Client: The target is nucleoside 2-deoxyribosyltransferase from Candidatus Cryosericum septentrionale.

Target sequence: MRCIYLAHAVTNAASGYEDMRVAIRTAVPDAKCIEPEGRLLPEIIAETAFDGIKACDVLVADISEYSIGVGVEIGYAFGLGKQIVLIAKETAKDEISPFLRGIAPDILFYSSVGDLSRQLARALRRDNFP

Starting antibody Fv: VH: QVQLQQSGAELVRPGTSVKISCKASGYTFTKRDIGWVKQRPGHGLEWIGDIYPGEDFTNYNEKFKGKATLTADTSSSTAYMQLSSLTSEDSAVYFCATINPALDYWGQGTTLTVSS VL: DIQMTQSSSSFSVSLGDRTTITCKASEDLYNDLAWFQQKPGNAPRLLISGATTLFTGVPSRFSGSGSGKDYTLSITSLQTEDVATYYCQQYLALPWTFGGGTKLEIK

The two are predicted to dock like this:
């Protein structure tokens, strides 16, 4: 069973996060997903996120919108040597930080949920996990 | 300008195999999926599968696993579909098409007739 | 598998009229819905992707609408070259599936 941590901006529109969830479930239907909870106390939020990242096999992060929190999650996963898959809407292509391109140079840019799902299925195929 | 040119019509006997080609031009062959679609009179359109040539990554409709094999030759920008153990049910027009994100540019079709 | 239903198999319409073709999915598609036109002897032609986005070179008399499970292709000011069979197709999940088609005929 693959364990996937989902990182997304807290200020994202609900539809953007739903797209990510649907695409992952379509691409890897047997995966266990770890999703951040939005109603935790501040001192619990970071600990819960870090515990989830420690437990995951891969972090998938939506970087379509700027988020300090997502950046911290990506940095922590990178420091742990976790597999990192960055996704972004095609419309955000010119706004991606050079720093994030250095962490995962093959960012998955998508134009639809099905398009994202196809790219994720390829990126997350079983033979790509350590 | 994206173009897909398919190989010509085939008349074959049951129990044999056939390989249909789809030569691509006008885009980066390794960076776009090519899908395959079957059309029989009275059965509409069926998605067979697709291939991402840059990583040799394939998806198959379960109905066509064991029947269809999708490959690609990046040096010639050509995708192939092999159909094995042919029966009269395989008589159809077969199309290749590029995917971005829908089936946007189509080949002209290849008519396969399996005759006993 | 996601089932795609086009309830009408054919329509007879007059030139210049507006017509609509409907397509129902068994599950939400998140607008991953395409419409194709096919004339006898030819490959299908993409008209609309993303439920509403007109493909390059397609006349503006074609339009798409809908969301969730229910989608519609509209043709205004019908022309003789619009006589064809129209298919919807979902591209959200594998296996990709097509509707059964709707044939437009001239009265």
């Amino acid at each position: 069973m693959r364990c996937i941590y989902l990182a997304h901006a807290v200020t994202n529109a609900a539809s953007g996060y739903e797209d990510m969830r649907v695409a992952i479930r379509t691409a890897v239907p047997d995966a266990k997903c770890i999703e951040p909870e939005g109603r935790l106390l501040p001192e619990i939020i970071a600990e819960t996120a870090f515990d989830g990242i420690k437990a995951c096999d891969v972090l998938v992060a939506d970087i379509s919108e700027y988020s300090i929190g997502v950046g911290v999650e990506i940095g922590y996963a990178f420091g742990l040597g976790k597999q990192i898959v960055l996704i972004a809407k095609e419309t955000a292509k010119d706004e991606i930080s050079p720093f994030l391109r250095g962490i995962a140079p093959d960012i998955l840019f998508y134009s639809s949920v099905g398009d994202l799902s196809r790219q994720l299925a390829r990126a997350l195929r079983r033979d790509n996990f350590p | 300008q994206v173009q897909l040119q398919q190989s010509g019509a085939e008349l074959v006997r049951p129990g044999t195999s056939v390989k249909i080609s789809c030569k691509a031009s006008g885009y980066t062959f390794t960076k776009r999926d090519i899908g395959w679609v079957k059309q029989r009179p009275g059965h509409g359109l069926e998605w067979i599968g697709d291939i991402y040539p840059g990583e040799d990554f394939t998806n198959y409709n379960e109905k066509f696993k064991g029947k269809a094999t999708l490959t690609a030759d990046t040096s010639s920008s050509t995708a192939y579909m092999q159909l094995s153990s042919l029966t009269s049910e395989d008589s159809a027009v077969y199309f290749c098409a590029t995917i971005n994100p829908a089936l946007d540019y189509w080949g002209q079709g290849t008519t396969l007739t399996v005759s006993s | 598998d996601i089932q795609m239903t086009q309830s009408s198999s054919s329509f007879s319409v007059s030139l210049g009229d507006r017509t609509t073709i409907t397509c129902k999915a068994s599950e939400d598609l998140y607008n991953d819905l395409a419409w194709f036109q096919q004339k006898p002897g030819n490959a299908p032609r993409l008209l609309i992707s993303g439920a509403t986005t007109l493909f390059t070179g397609v006349p503006s008399r074609f339009s798409g609408s809908g969301s969730g499970k229910d989608y519609t292709l509209s043709i205004t000011s019908l022309q003789t070259e619009d006589v064809a069979t129209y298919y919807c197709q979902q591209y959200l999940a594998l296996p990709w599936t097509f509707g059964g088609g709707t044939k437009l005929e001239i009265k």

Consultant: All structures and effects here are computed, not measured, and come from a model's assessment of the interface.

Client: Numbering each chain sequentially, the first variant is H:D50->Y with L:L94->W. H:D50 forms a salt bridge with the target's R118, which L:L94 only grazes. What happens?

Consultant: The pair is predicted to diminish binding. Both rings lie against R118 and L:W94 reaches T26, but the salt bridge is gone and H:P101 leaves the target's D115. Aromatic bulk probably cannot replace charge pairing here.

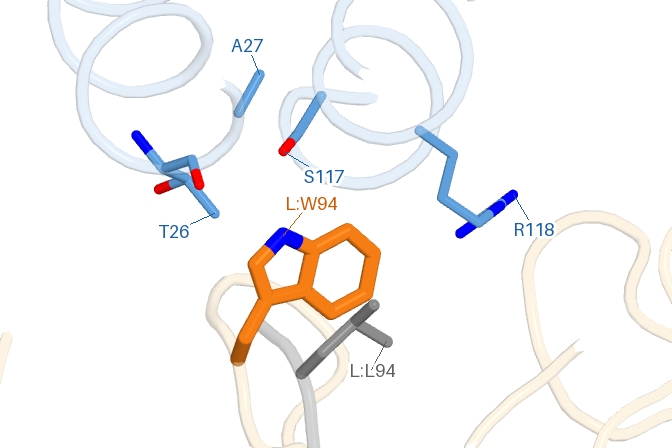
L:L94->W near target T26, S117 and R118, with the old side chain gray, the new one orange and target residues blue. The close-ups each come from a single predicted structure, whose polar contacts are dashed; the description keeps to bonds found in a majority of the models.

Client: What about L:T52->S with L:P95->V? Neither old residue keeps contact with the target.

Consultant: This is a better predicted binder and becomes the template. The new residues make no lasting contact either, but L:L94 now rests against target S117 and R118, while H:P101 leaves D115. Removing the neighboring proline may let L:L94 settle, though neither mutation is tested alone.

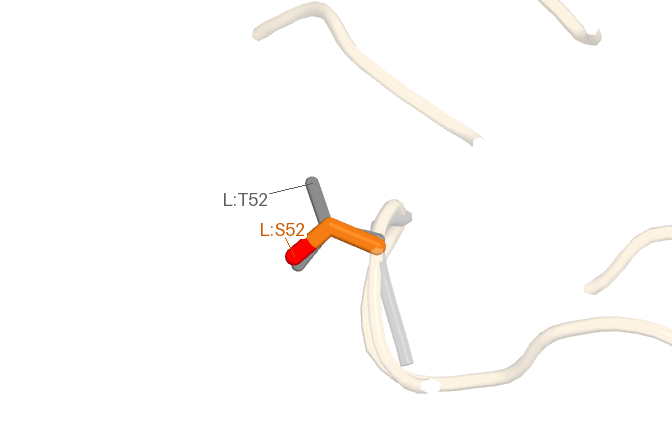
L:T52->S, with no target residue near enough to draw.

Client: Next come L:Y30->R and L:W96->L. The tyrosine hydrogen-bonds to target E18 and lies against it and V22; the tryptophan leans on R118.

Consultant: Together they are predicted to boost binding, and both enter the template. L:R30 forms salt bridges with E18 and D19. L:L96 only brushes R118, H:D33 packs less against that arginine, and H:P101 regains D115. A positive charge plausibly suits the acidic patch, though the smaller L:L96 may also contribute.

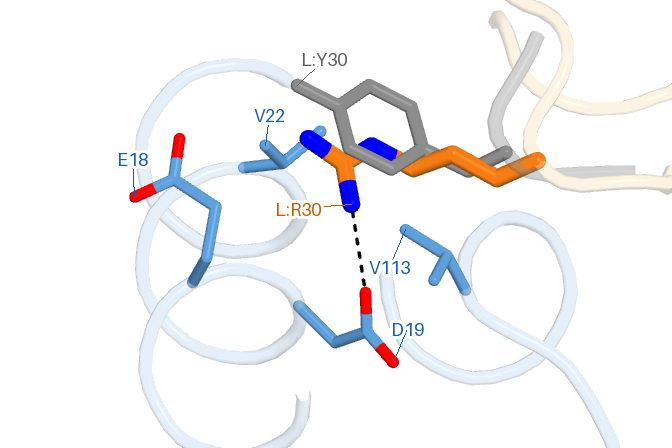
L:Y30->R beside target E18, D19, V22 and V113.

Client: And H:N100->T with L:Y91->F? H:N100 has no persistent target contact, and L:Y91 skims target S112 and G114.

Consultant: Predicted binding is essentially unchanged, so the template stays. H:T100 remains off the target and L:F91 keeps the same light contacts, suggesting that the tyrosine hydroxyl adds little.

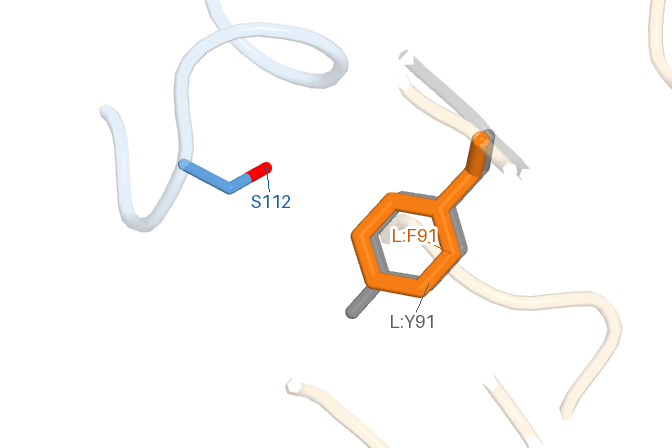
L:Y91->F near target S112.

Client: Suppose L:Y91->F comes with H:A102->P instead. The alanine makes no regular contact, and the tyrosine still skims S112 and G114.

Consultant: That gives a better predicted binder, the new template. H:P102 stays off the target and L:F91 skims the same residues. However, H:P101 gains contact with R118, while L:R30 loses its salt bridge to E18. Since L:Y91->F brings no gain in the previous pairing, the likelier contributor is the proline, perhaps by stiffening CDR-H3.

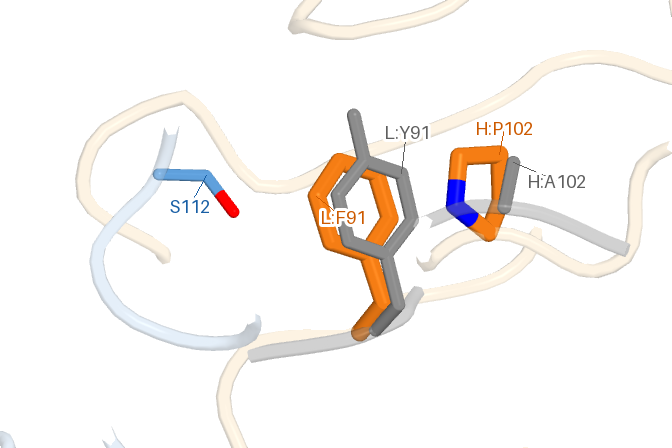
L:Y91->F and H:A102->P, with target S112.

Client: How about H:D50->E with L:L96->Q? The aspartate pairs with R118, and the leucine brushes it.

Consultant: Binding is predicted to diminish, and the template is kept. H:E50 retains the salt bridge and L:Q96 still brushes R118, so the contacts do not explain the drop. The longer acid or the added polarity may fit less well.

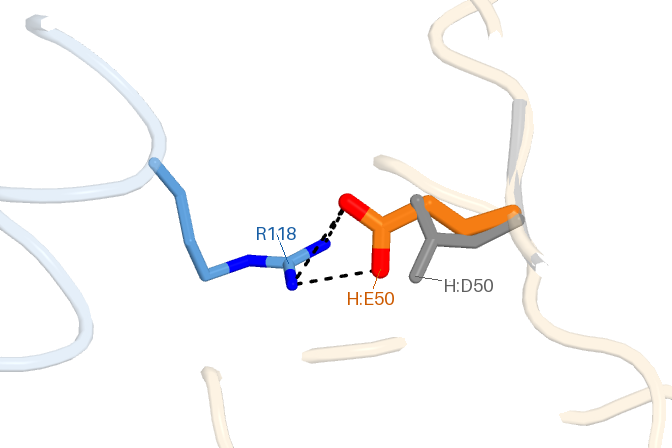
H:D50->E beside target R118.

Client: Then L:F91->L with L:L92->A? L:F91 lightly meets S112 and G114, and L:L92 sits against target V113.

Consultant: The result is a poorer predicted binder, and neither mutation is retained. L:L91 grazes only G114, and L:A92 trades V113 for faint contacts with T26, G114 and S117. L:D32 gains a hydrogen bond to S112, but H:P101 loses R118. The smaller side chains probably give up useful hydrophobic packing.

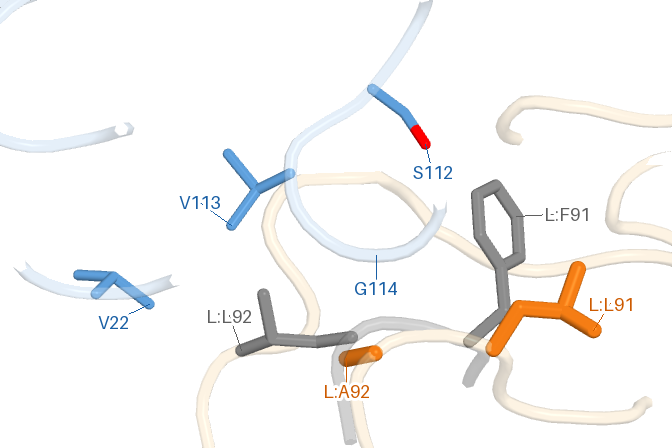
L:L92->A and L:F91->L near target V22, S112, V113 and G114.

Client: What of H:I99->Y with L:L92->S? The isoleucine rests against R118, and the leucine against V113.

Consultant: These are predicted to diminish binding, so the template stands. H:Y99 keeps contact with R118 and hydrogen-bonds to it, L:S92 makes a backbone hydrogen bond with G114, and L:D32 and L:F91 engage S112. Yet the V113 contact disappears, H:D33 loses its salt bridge to R118, H:P101 leaves R118, and L:R30 leaves V22. The new hydrogen bonds apparently do not repay those losses.

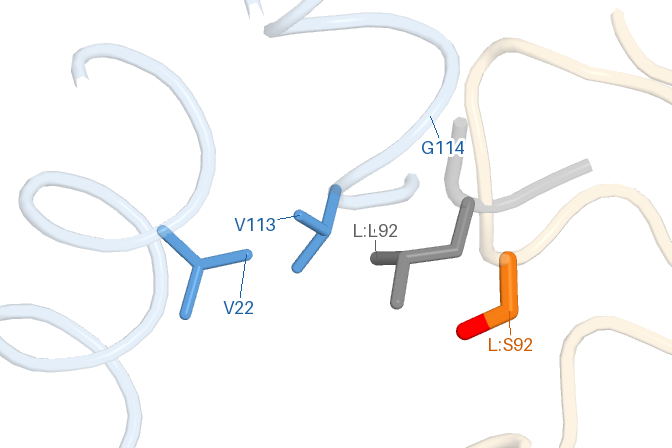
L:L92->S near target V22, V113 and G114.

Client: Now take H:N59->Q with L:L96->W, restoring the tryptophan. Both current residues just brush R118.

Consultant: This variant is a poorer predicted binder and is dropped. H:Q59 grazes R118 and A121, and L:W96 leans on R118 again, while H:P101 loses it. The large ring may disturb the fit around that arginine, consistent with the earlier gain when it is removed, but the glutamine could share responsibility.

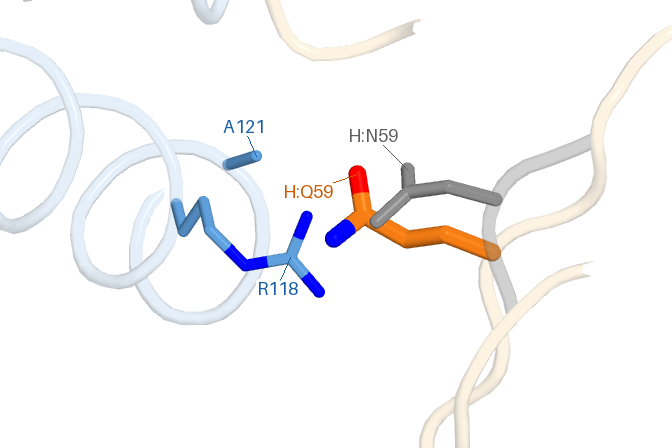
H:N59->Q near target R118 and A121.

Client: And H:I99->V with L:F91->Y? H:I99 contacts R118, while L:F91 skims S112 and G114.

Consultant: Predicted binding holds about level, and the template does not change. Both replacements keep those contacts. H:P101 adds G114 and L:L94 gains a backbone hydrogen bond with R118, while H:D33 loses its salt bridge. These shifts may offset one another.

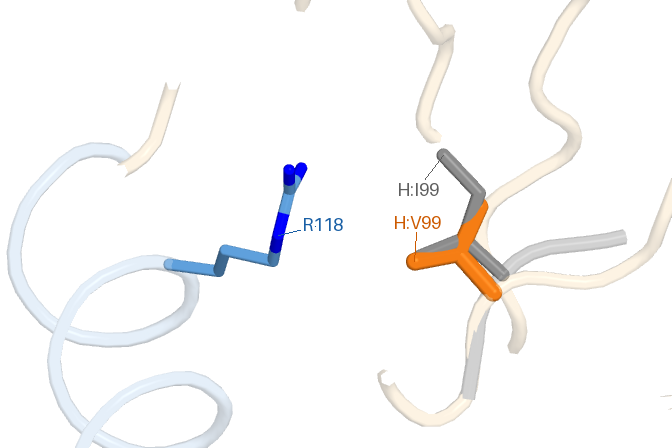
H:I99->V beside target R118.

Client: What happens with H:F57->P and L:D32->W? The phenylalanine lies across target A121, R122 and R125, and the aspartate hydrogen-bonds to the backbone of G114.

Consultant: This is a far poorer predicted binder and is set aside. The model cannot place it reliably, so its contacts are unknown. Proline could distort CDR-H2, and tryptophan could crowd the target near G114; either might be enough.

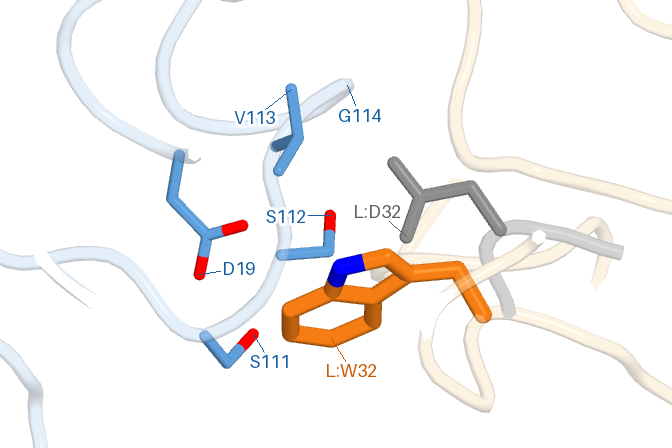
L:D32->W with target D19 and S111 through G114.

Client: What about H:D33->P with H:E55->S? H:D33 forms a salt bridge with R118; H:E55 lies against R122 and pairs with it and R125.

Consultant: They are predicted to diminish binding sharply, so the template remains. No trustworthy bound arrangement emerges. Removing both acids from an arginine-rich surface is a plausible cause, as is a proline reshaping CDR-H1.

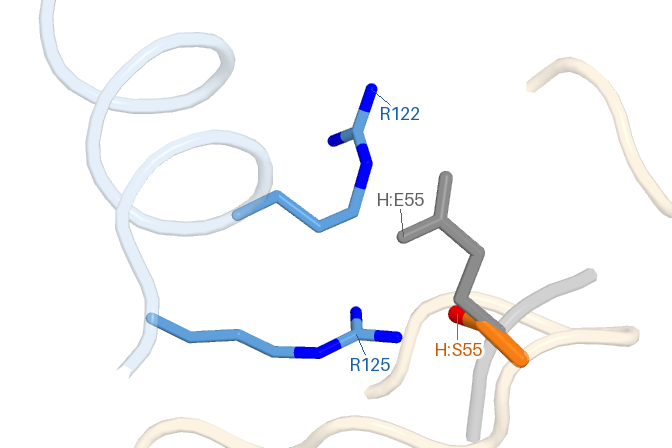
H:E55->S with target R122 and R125, the variant overlaid on the template's pose.

Client: And H:Y52->F with H:F57->M? H:Y52 rests on R122, and H:F57 spans A121, R122 and R125.

Consultant: There is little difference in predicted binding, and neither is adopted. Both new residues contact R122, though methionine covers less of the target. H:E55 loses its salt bridge to R122, and H:P101 gains G114. Nonpolar contact along R122 seems adequate here.

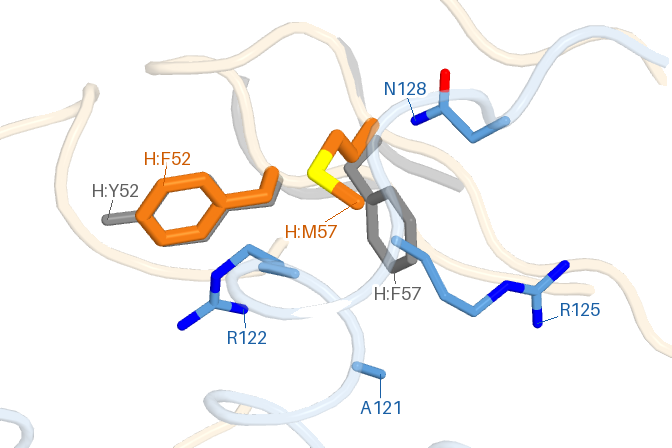
H:F57->M and H:Y52->F near target A121, R122, R125 and N128.

Client: How does H:E55->Q with H:F57->Y fare? The glutamate pairs with R122 and R125, and the phenylalanine covers both and A121.

Consultant: It is a comparable predicted binder, leaving the template as it is. H:Q55 still lies against R122 without the salt bridges, and H:Y57 keeps the ring's contacts. The charge at H:55 therefore looks dispensable, at least alongside this tyrosine.

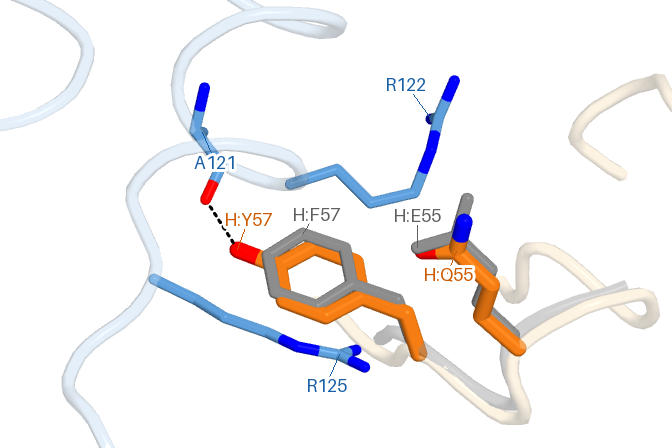
H:F57->Y and H:E55->Q near target A121, R122 and R125.

Client: Which design is best overall?

Consultant: The fifth variant, carrying H:A102->P, L:Y30->R, L:T52->S, L:Y91->F, L:P95->V and L:W96->L. It is a far better predicted binder than the start, with a confidently modelled interface.

Final sequence: VH: QVQLQQSGAELVRPGTSVKISCKASGYTFTKRDIGWVKQRPGHGLEWIGDIYPGEDFTNYNEKFKGKATLTADTSSSTAYMQLSSLTSEDSAVYFCATINPPLDYWGQGTTLTVSS VL: DIQMTQSSSSFSVSLGDRTTITCKASEDLRNDLAWFQQKPGNAPRLLISGASTLFTGVPSRFSGSGSGKDYTLSITSLQTEDVATYYCQQFLALVLTFGGGTKLEIK

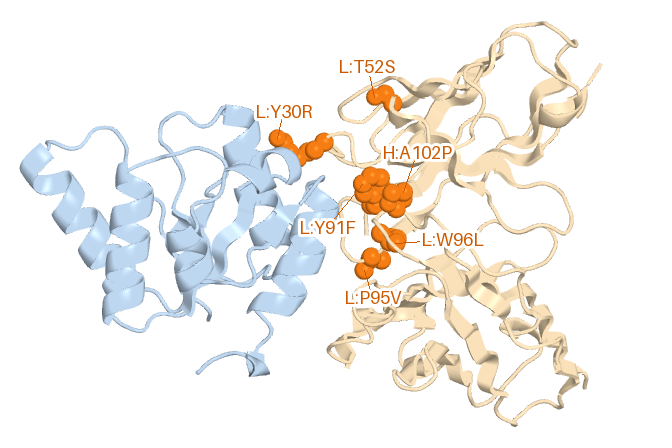
The final complex, with the target pale blue, the binder pale orange and side chains differing from the start as orange spheres.

Client: What does this target want from a binder?

Consultant: The predictions favor surrounding target R118 with the short acids H:D33 and H:D50 and the nonpolar H:I99, H:P101 and L:L94, with a modest leucine at L:96. On one side, they favor a positive L:R30 by E18 and D19, a hydrophobic L:L92 against V113, and L:D32 bonding to the G114 backbone. On the other, R122 suits an aromatic residue at H:52 and a ring or methionine at H:57, while H:55 accepts glutamate or glutamine. Proline at H:102 and valine at L:95 may help indirectly by shaping their loops.

The predictions disfavor large rings crowded around R118, replacing H:D50 and shrinking L:L92. The steepest predicted losses come with proline at H:33 or H:57, paired respectively with serine at H:55 or tryptophan at L:32. Because mutations always come in pairs, each single-position preference remains an inference.